Researcher: The target is a 2Fe-2S iron-sulfur cluster binding protein from Pseudomonadota, possibly just one domain. Its site spans loops and helices.

Target: MPKVTYIEANGDEHVVVAPDGANAMETALENGVPGIDGFCGGQASCATCHVYVDEPWLGVTGKADPAIELALLEPLGATQENSRLACQIKLTRELHGLVLRMPEKQG

Starting minibinder: SKRRRELRREIAEIYNKVISLLLSKLKVSLLEVHRYVSYILVKGGKTRKELKKAFKKMRKELGDKSSNLSDKDIDKLVDLMMEMYSIKKEVYSQ

Modelled complex:
């Protein structure tokens, strides 16, 4: 069961353990991690589960899909090379120890 | 928990109502509707005033492509957005 650390923009850390193959967005929501909304329900149709994949993990998760993920993320102006939609990250055993950082919220 | 999952399903259902309303009124692609709604969810604020302003700004930017989007439609969109935010608050209290 892979362990994942979610880090809020303010630095607060949330360490959770997920079933193998679980969706990183759903894992955060099930464990009450703030900063990930996922309003579309993980259908890769909204940009409300934006995360930054911490190094060295980007090579394992892969980069955001340009047609699906970047098309939704780029209008918001916070996209970085390590940006992904959390709902598109499957938490396999290879990702044990994964660190995901959440963007700053505007309000 | 089972309650958290139920509430998240409700949020996604309301999200789809927002998308459907805008898709029926705007002359843009489904992807563009999702992009505008995502922008408003992330940057449009959380009060009724802020959300109304965000949807009106979107309508102004779209011009003729938004000619069928009335003020009544915007009020309905704001209501739906407020409902999503209310349910989201409840999710975090579980």
């Amino acid at each position: 069961m892979p362990k994942v650390t979610y880090i809020e923009a303010n630095g607060d850390e949330h360490v959770v353990v997920a079933p193998d193959g679980a969706n990183a967005m759903e894992t955060a929501l099930e464990n009450g991690v703030p900063g990930i909304d996922g309003f579309c329900g993980g259908q890769a149709s909204c940009a409300t589960c934006h995360v930054y994949v911490d190094e060295p993990w980007l090579g394992v998760t892969g980069k955001a899909d340009p047609a699906i993920e970047l098309a939704l993320l780029e209008p918001l102006g916070a996209t970085q090379e390590n940006s992904r939609l959390a709902c598109q990250i499957k938490l396999t055993r290879e990702l044990h120890g994964l660190v995901l950082r959440m963007p700053e919220k505007q309000g | 928990s089972k309650r958290r999952r139920e509430l998240r399903r409700e949020i996604a259902e309301i999200y789809n109502k927002v998308i459907s309303l805008l898709l029926s009124k705007l002359k843009v692609s489904l992807l563009e509707v999702h992009r505008y709604v995502s922008y408003i969810l992330v940057k449009g604020g959380k009060t009724r005033k802020e959300l109304k302003k965000a949807f009106k700004k979107m309508r102004k930017e779209l011009g003729d492509k938004s000619s069928n989007l009335s003020d009544k439609d915007i009020d309905k969109l704001v209501d739906l957005m407020m409902e999503m935010y209310s349910i989201k608050k409840e999710v975090y209290s579980q």

Modeller: The structures and binding verdicts here are computed, not measured. Binder helices surround target F39, with acidic E30 and D37 and nonpolar A71 and L76 also in the site.

Researcher: What is the expected effect of binder edits V to I at position 42, I to V at 87 and Y to R at 92? V42 touches target L76, Y92 target P34 and I36, and I87 nothing consistently.

Modeller: Little change in binding is expected, so the baseline stays. Binder I42 adds target A47 and T48, while R92 only grazes the target.

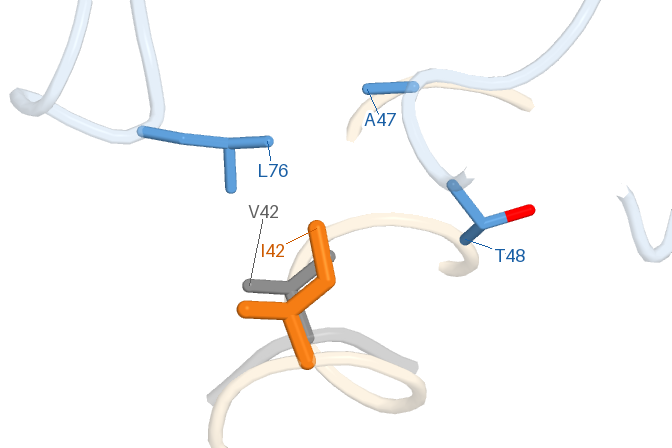
V to I at 42, old side chain gray and new orange, with target A47, T48 and L76 in blue. Here and below, any dashes link polar atoms that lie close in one sampled model; only those that persist from model to model count as bonds in the text.

Researcher: Where does a mutant stand with L to F at position 41, K to L at 46 and K to A at 88? L41 touches target F39 and T48, K88 target D37 and F39, and K46 nothing steadily.

Modeller: Far behind the baseline, with no reliable placement predicted. Crowding target F39 or losing the D37 salt bridge could be responsible.

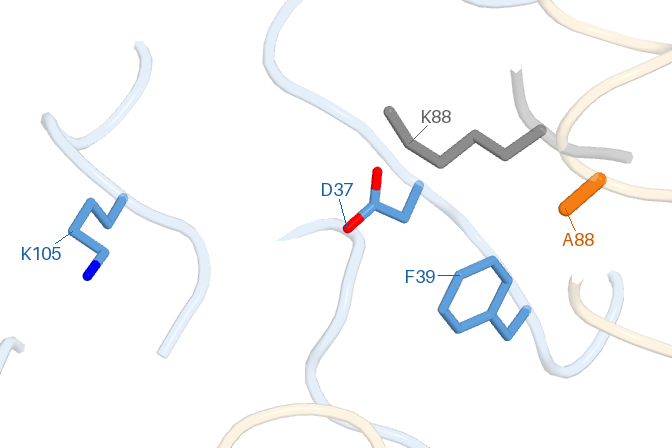
K to A at 88, with target D37, F39 and K105.

Researcher: Rate L to E at position 31, S to N at 38 and Y to D at 85. The originals contact target A71, A47 and F39, respectively.

Modeller: Very harmful, most likely; the modelled arrangement is uncertain. Acids probably suit these nonpolar contacts poorly.

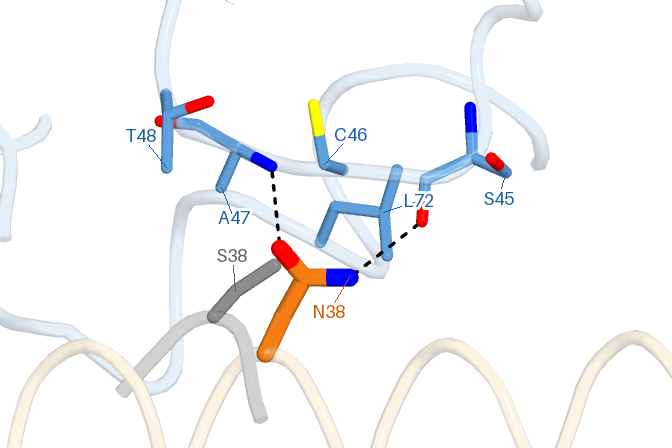
S to N at 38, with target C46, A47 and T48.

Researcher: What should R to P at position 4, L to I at 41 and K to Q at 43 do? R4 hydrogen-bonds to target E30's backbone, L41 meets target F39 and T48, and K43 grazes target L76 and Q106.

Modeller: They are expected to diminish binding. Binder I41 keeps its partners and Q43 bonds to target K105, but P4 loses contact and may disturb its helix.

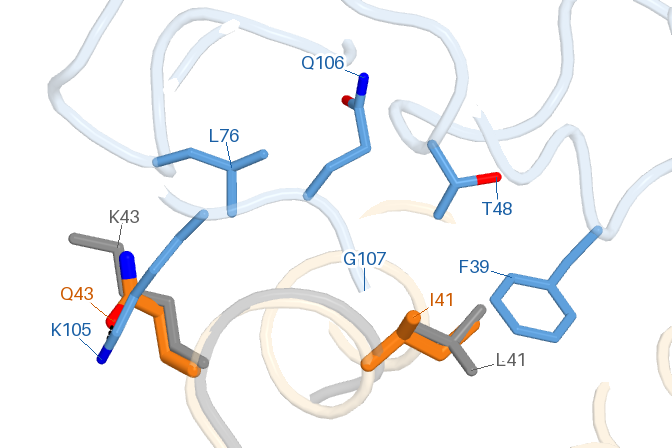
L to I at 41 and K to Q at 43, with target F39, T48 and K105.

Researcher: Where do I to H at position 11, Y to W at 15 and L to E at 41 leave us? All three originals touch target F39, and Y15 also target C40, S45 and C46.

Modeller: Far behind, with no dependable complex predicted. Polar groups around target F39, or tryptophan's bulk, may spoil the fit.

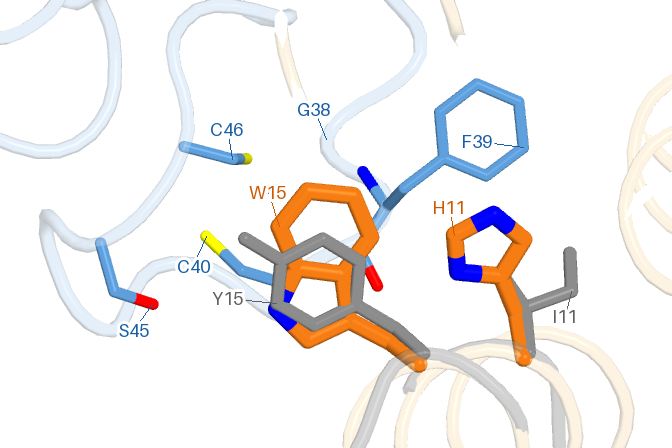
Y to W at 15 and I to H at 11, overlaid on the baseline pose, with target F39, C40 and C46.

Researcher: Rate Y to R at position 92 alone. The tyrosine rests against target P34 and bonds to target I36's backbone.

Modeller: Beneficial, the prediction says, and it becomes the baseline. Binder R92 holds no lasting contact, so the contacts don't explain the gain.

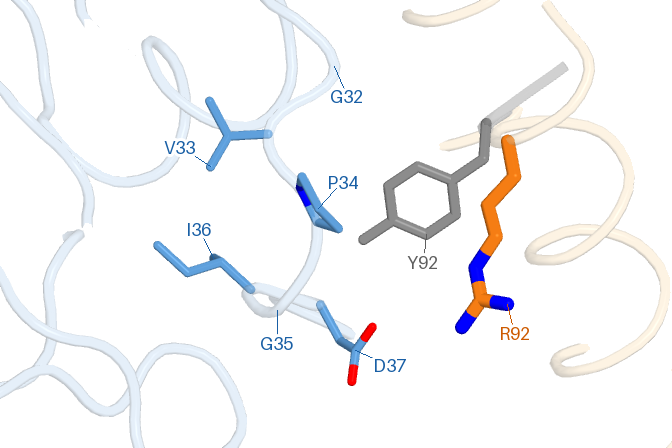
Y to R at 92, with target P34, I36 and D37.

Researcher: What is expected from N to Y at position 16, which brushes target Q43?

Modeller: No real effect is expected, and the baseline stays, although the tyrosine meets target C40 and hydrogen-bonds to target S45.

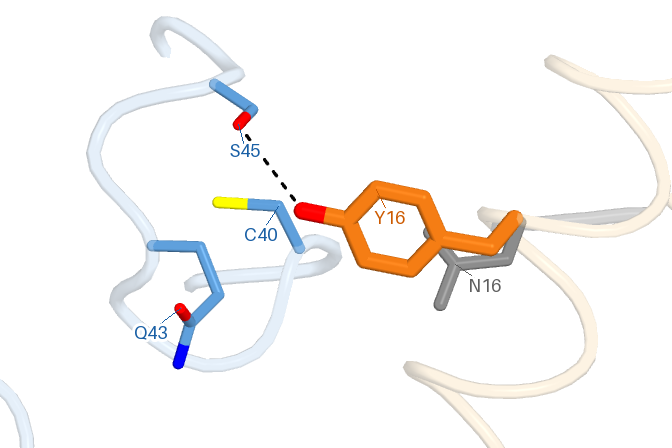
N to Y at 16, with target C40, Q43 and S45.

Researcher: How does N to D at position 16, H to K at 34 and R to Q at 35 compare? N16 brushes target Q43, H34 bonds to target S45, and R35 contacts target A71, L72 and P75.

Modeller: It is predicted ahead, and all three carry forward. Binder D16 sits free, K34 touches target S45 without the hydrogen bond, and Q35 keeps target A71 and P75. Binder Y15 gains packing against target S45, which may help, but no single edit earns the credit.

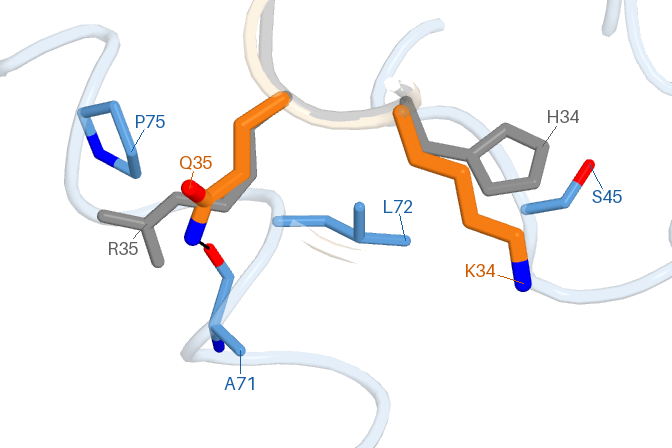
R to Q at 35 and H to K at 34, with target S45, A71, L72 and P75.

Researcher: Rate D to V at position 16, L to E at 31 and S to D at 38. D16 is free, L31 touches target A71, and S38 bonds to target A47's backbone.

Modeller: Very harmful, most likely, with no convincing placement predicted. Burying acids against those alanines is plausibly costly.

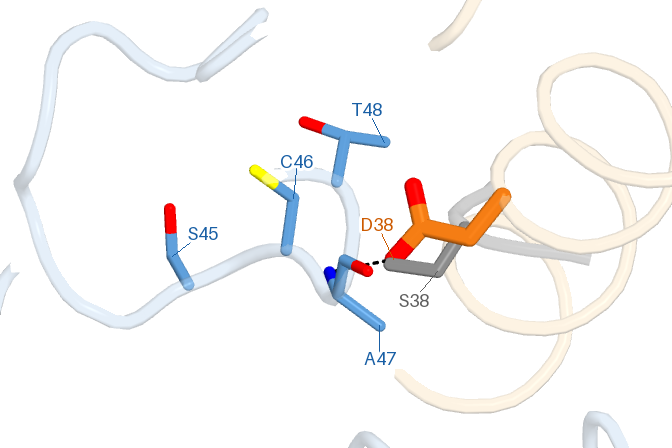
S to D at 38, with target S45, C46, A47 and T48.

Researcher: What should follow from R to E at position 4, Y to R at 15 and K to Q at 34? R4 contacts target E30, Y15 target F39, C40, S45 and C46, and K34 target S45.

Modeller: Sharply diminished binding is expected. Binder Q34 keeps its contact, but E4 disengages and R8 loses its salt bridge. R15 bonds to the backbone of target F39 and C40, probably a poor substitute for aromatic packing.

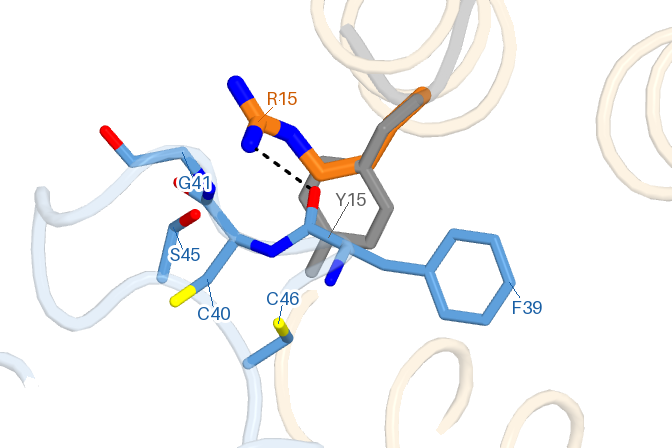
Y to R at 15, with target F39, C40, S45 and C46.

Researcher: Where does R to Q at position 4 stand, given the arginine's bond to target E30's backbone?

Modeller: About level in the predictions, so it isn't kept. Glutamine only skims target E30, suggesting that bond is dispensable.

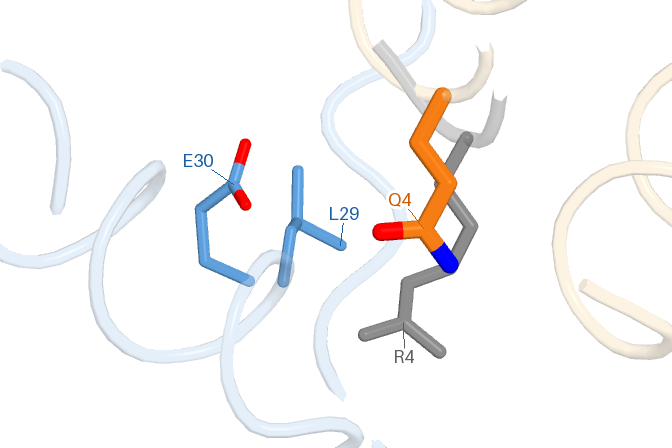
R to Q at 4, with target L29 and E30.

Researcher: Rate S to Q at position 1, R to M at 8 and L to K at 31. S1 grazes target E30, R8 contacts target L29 and E30, and L31 target A71.

Modeller: Predicted to be very harmful. Binder Q1 still grazes, M8 keeps target L29 without the E30 salt bridge, and K31 scarcely reaches target A71. Binder Q35 and S38 also lose packing, so their helix may sit less snugly.

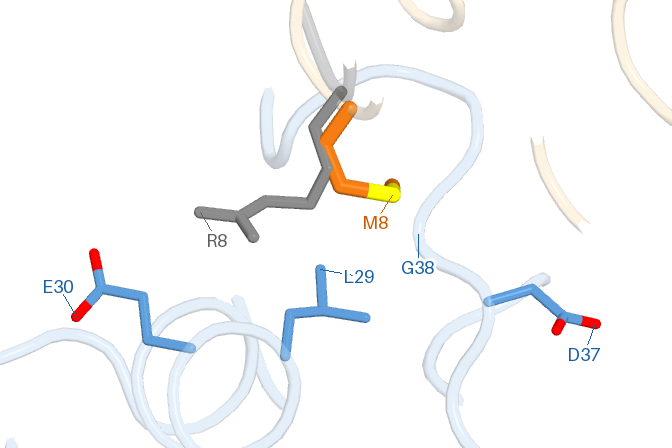
R to M at 8, with target L29, E30 and D37.

Researcher: What is the expected effect of R to H at position 5, which salt-bridges target E30?

Modeller: Essentially none is expected, and the baseline stands. Histidine hydrogen-bonds to target E30 instead, perhaps compensating.

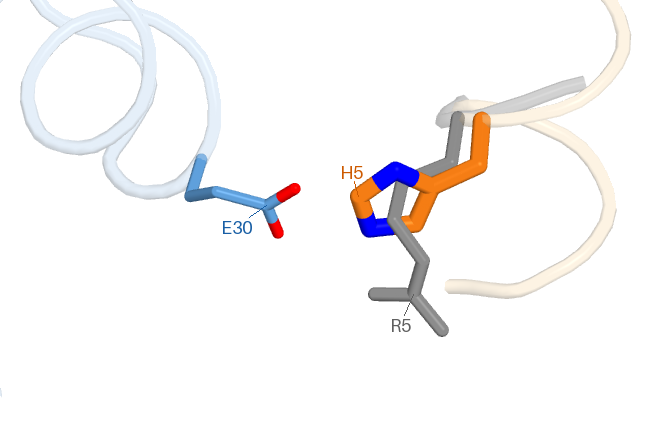
R to H at 5, with target E30.

Researcher: Where do S to P at position 1, L to K at 31 and M to A at 84 place us? The originals graze target E30, touch target A71 and touch target F39, respectively.

Modeller: Far behind, without a trustworthy predicted pose. Lost hydrophobic packing is a plausible cause.

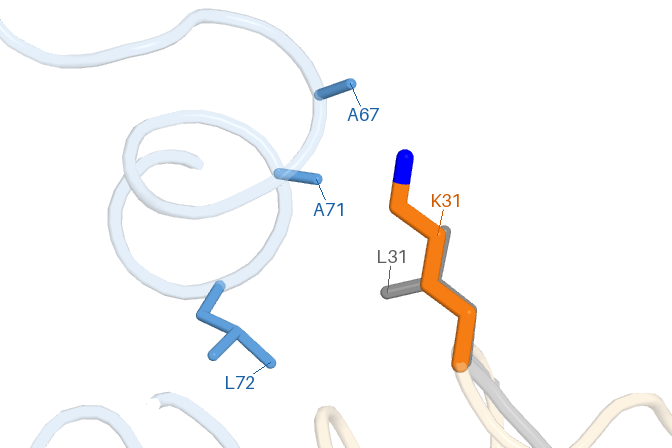
L to K at 31, overlaid on the baseline pose, with target A67, A71 and L72.

Researcher: Rate R to K at position 5, K to E at 34 and M to K at 84. Their current partners are target E30, S45 and F39, in that order.

Modeller: Harmful, going by the prediction. Those partners remain and binder K84 salt-bridges target D37, but binder Y85 and K88 come off target F39, possibly outweighing that gain.

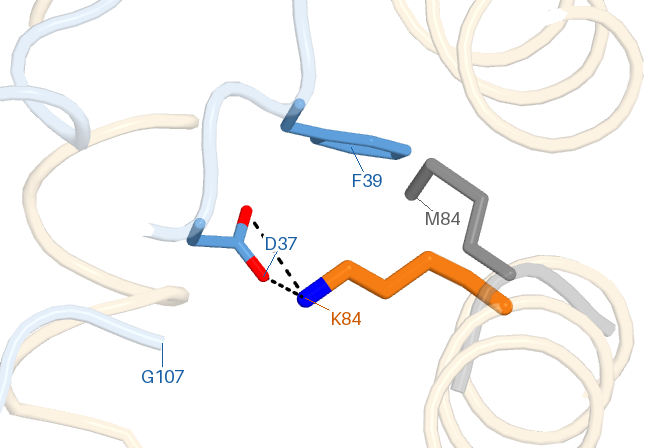
M to K at 84, with target D37, F39 and G107.

Researcher: What should R to E at position 8, K to F at 43 and E to K at 83 do? R8 contacts target L29 and E30, K43 bonds to target L76's backbone, and E83 has no regular partner.

Modeller: They are expected to enhance binding, and are kept. Binder F43 lies against target L76 and K105, E8 makes only glancing contact, and K83 stays free. Binder R4 gains packing against target L29 and E30. The added packing may outweigh the salt bridges lost at binder positions 8 and 88, though no edit is isolated.

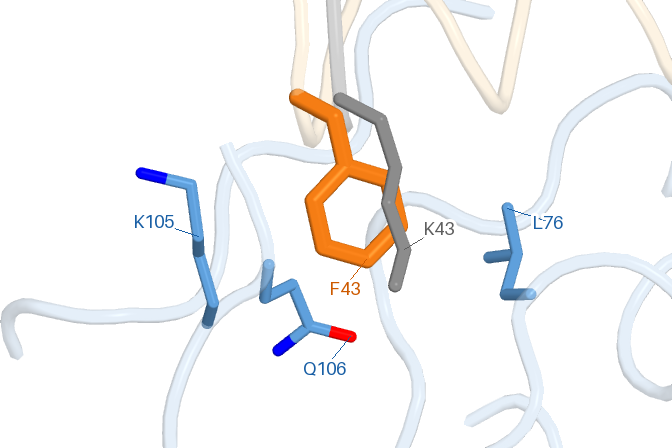
K to F at 43, with target L76, K105 and Q106.

Researcher: Which design is best overall?

Modeller: That mutant, predicted to bind far better than the start, with a confidently modelled interface. It carries E8, D16, K34, Q35, F43, K83 and R92, which now salt-bridges target D37.

Final sequence: SKRRRELEREIAEIYDKVISLLLSKLKVSLLEVKQYVSYILVFGGKTRKELKKAFKKMRKELGDKSSNLSDKDIDKLVDLMMKMYSIKKEVRSQ

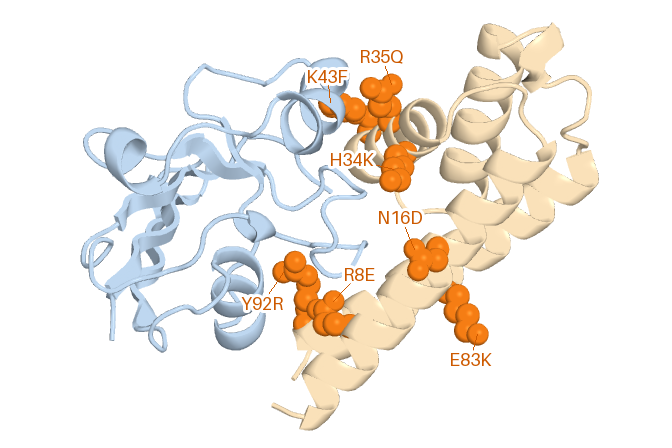
The final complex, target pale blue and binder pale orange, with side chains changed from the start as orange spheres.

Researcher: What does this target want from a binder?

Modeller: The predictions favor hydrophobic and aromatic side chains around target F39, supplied by binder I11, Y15, L41 and Y85. They also favor nonpolar binder L31, Y39 and F43 along target A71 and L76, with small S38 and polar Q35 bonding to the target's backbone. Basic binder residues meet the acids: R4 faces target E26 and E30, while K88 and R92 face target D37.

Binder positions 4, 5 and 16 tolerate some variety. The predictions disfavor charge at binder positions 15, 31, 38, 41, 84 and 85, though every such warning comes from combined edits. Above all, they favor preserving the nonpolar packing.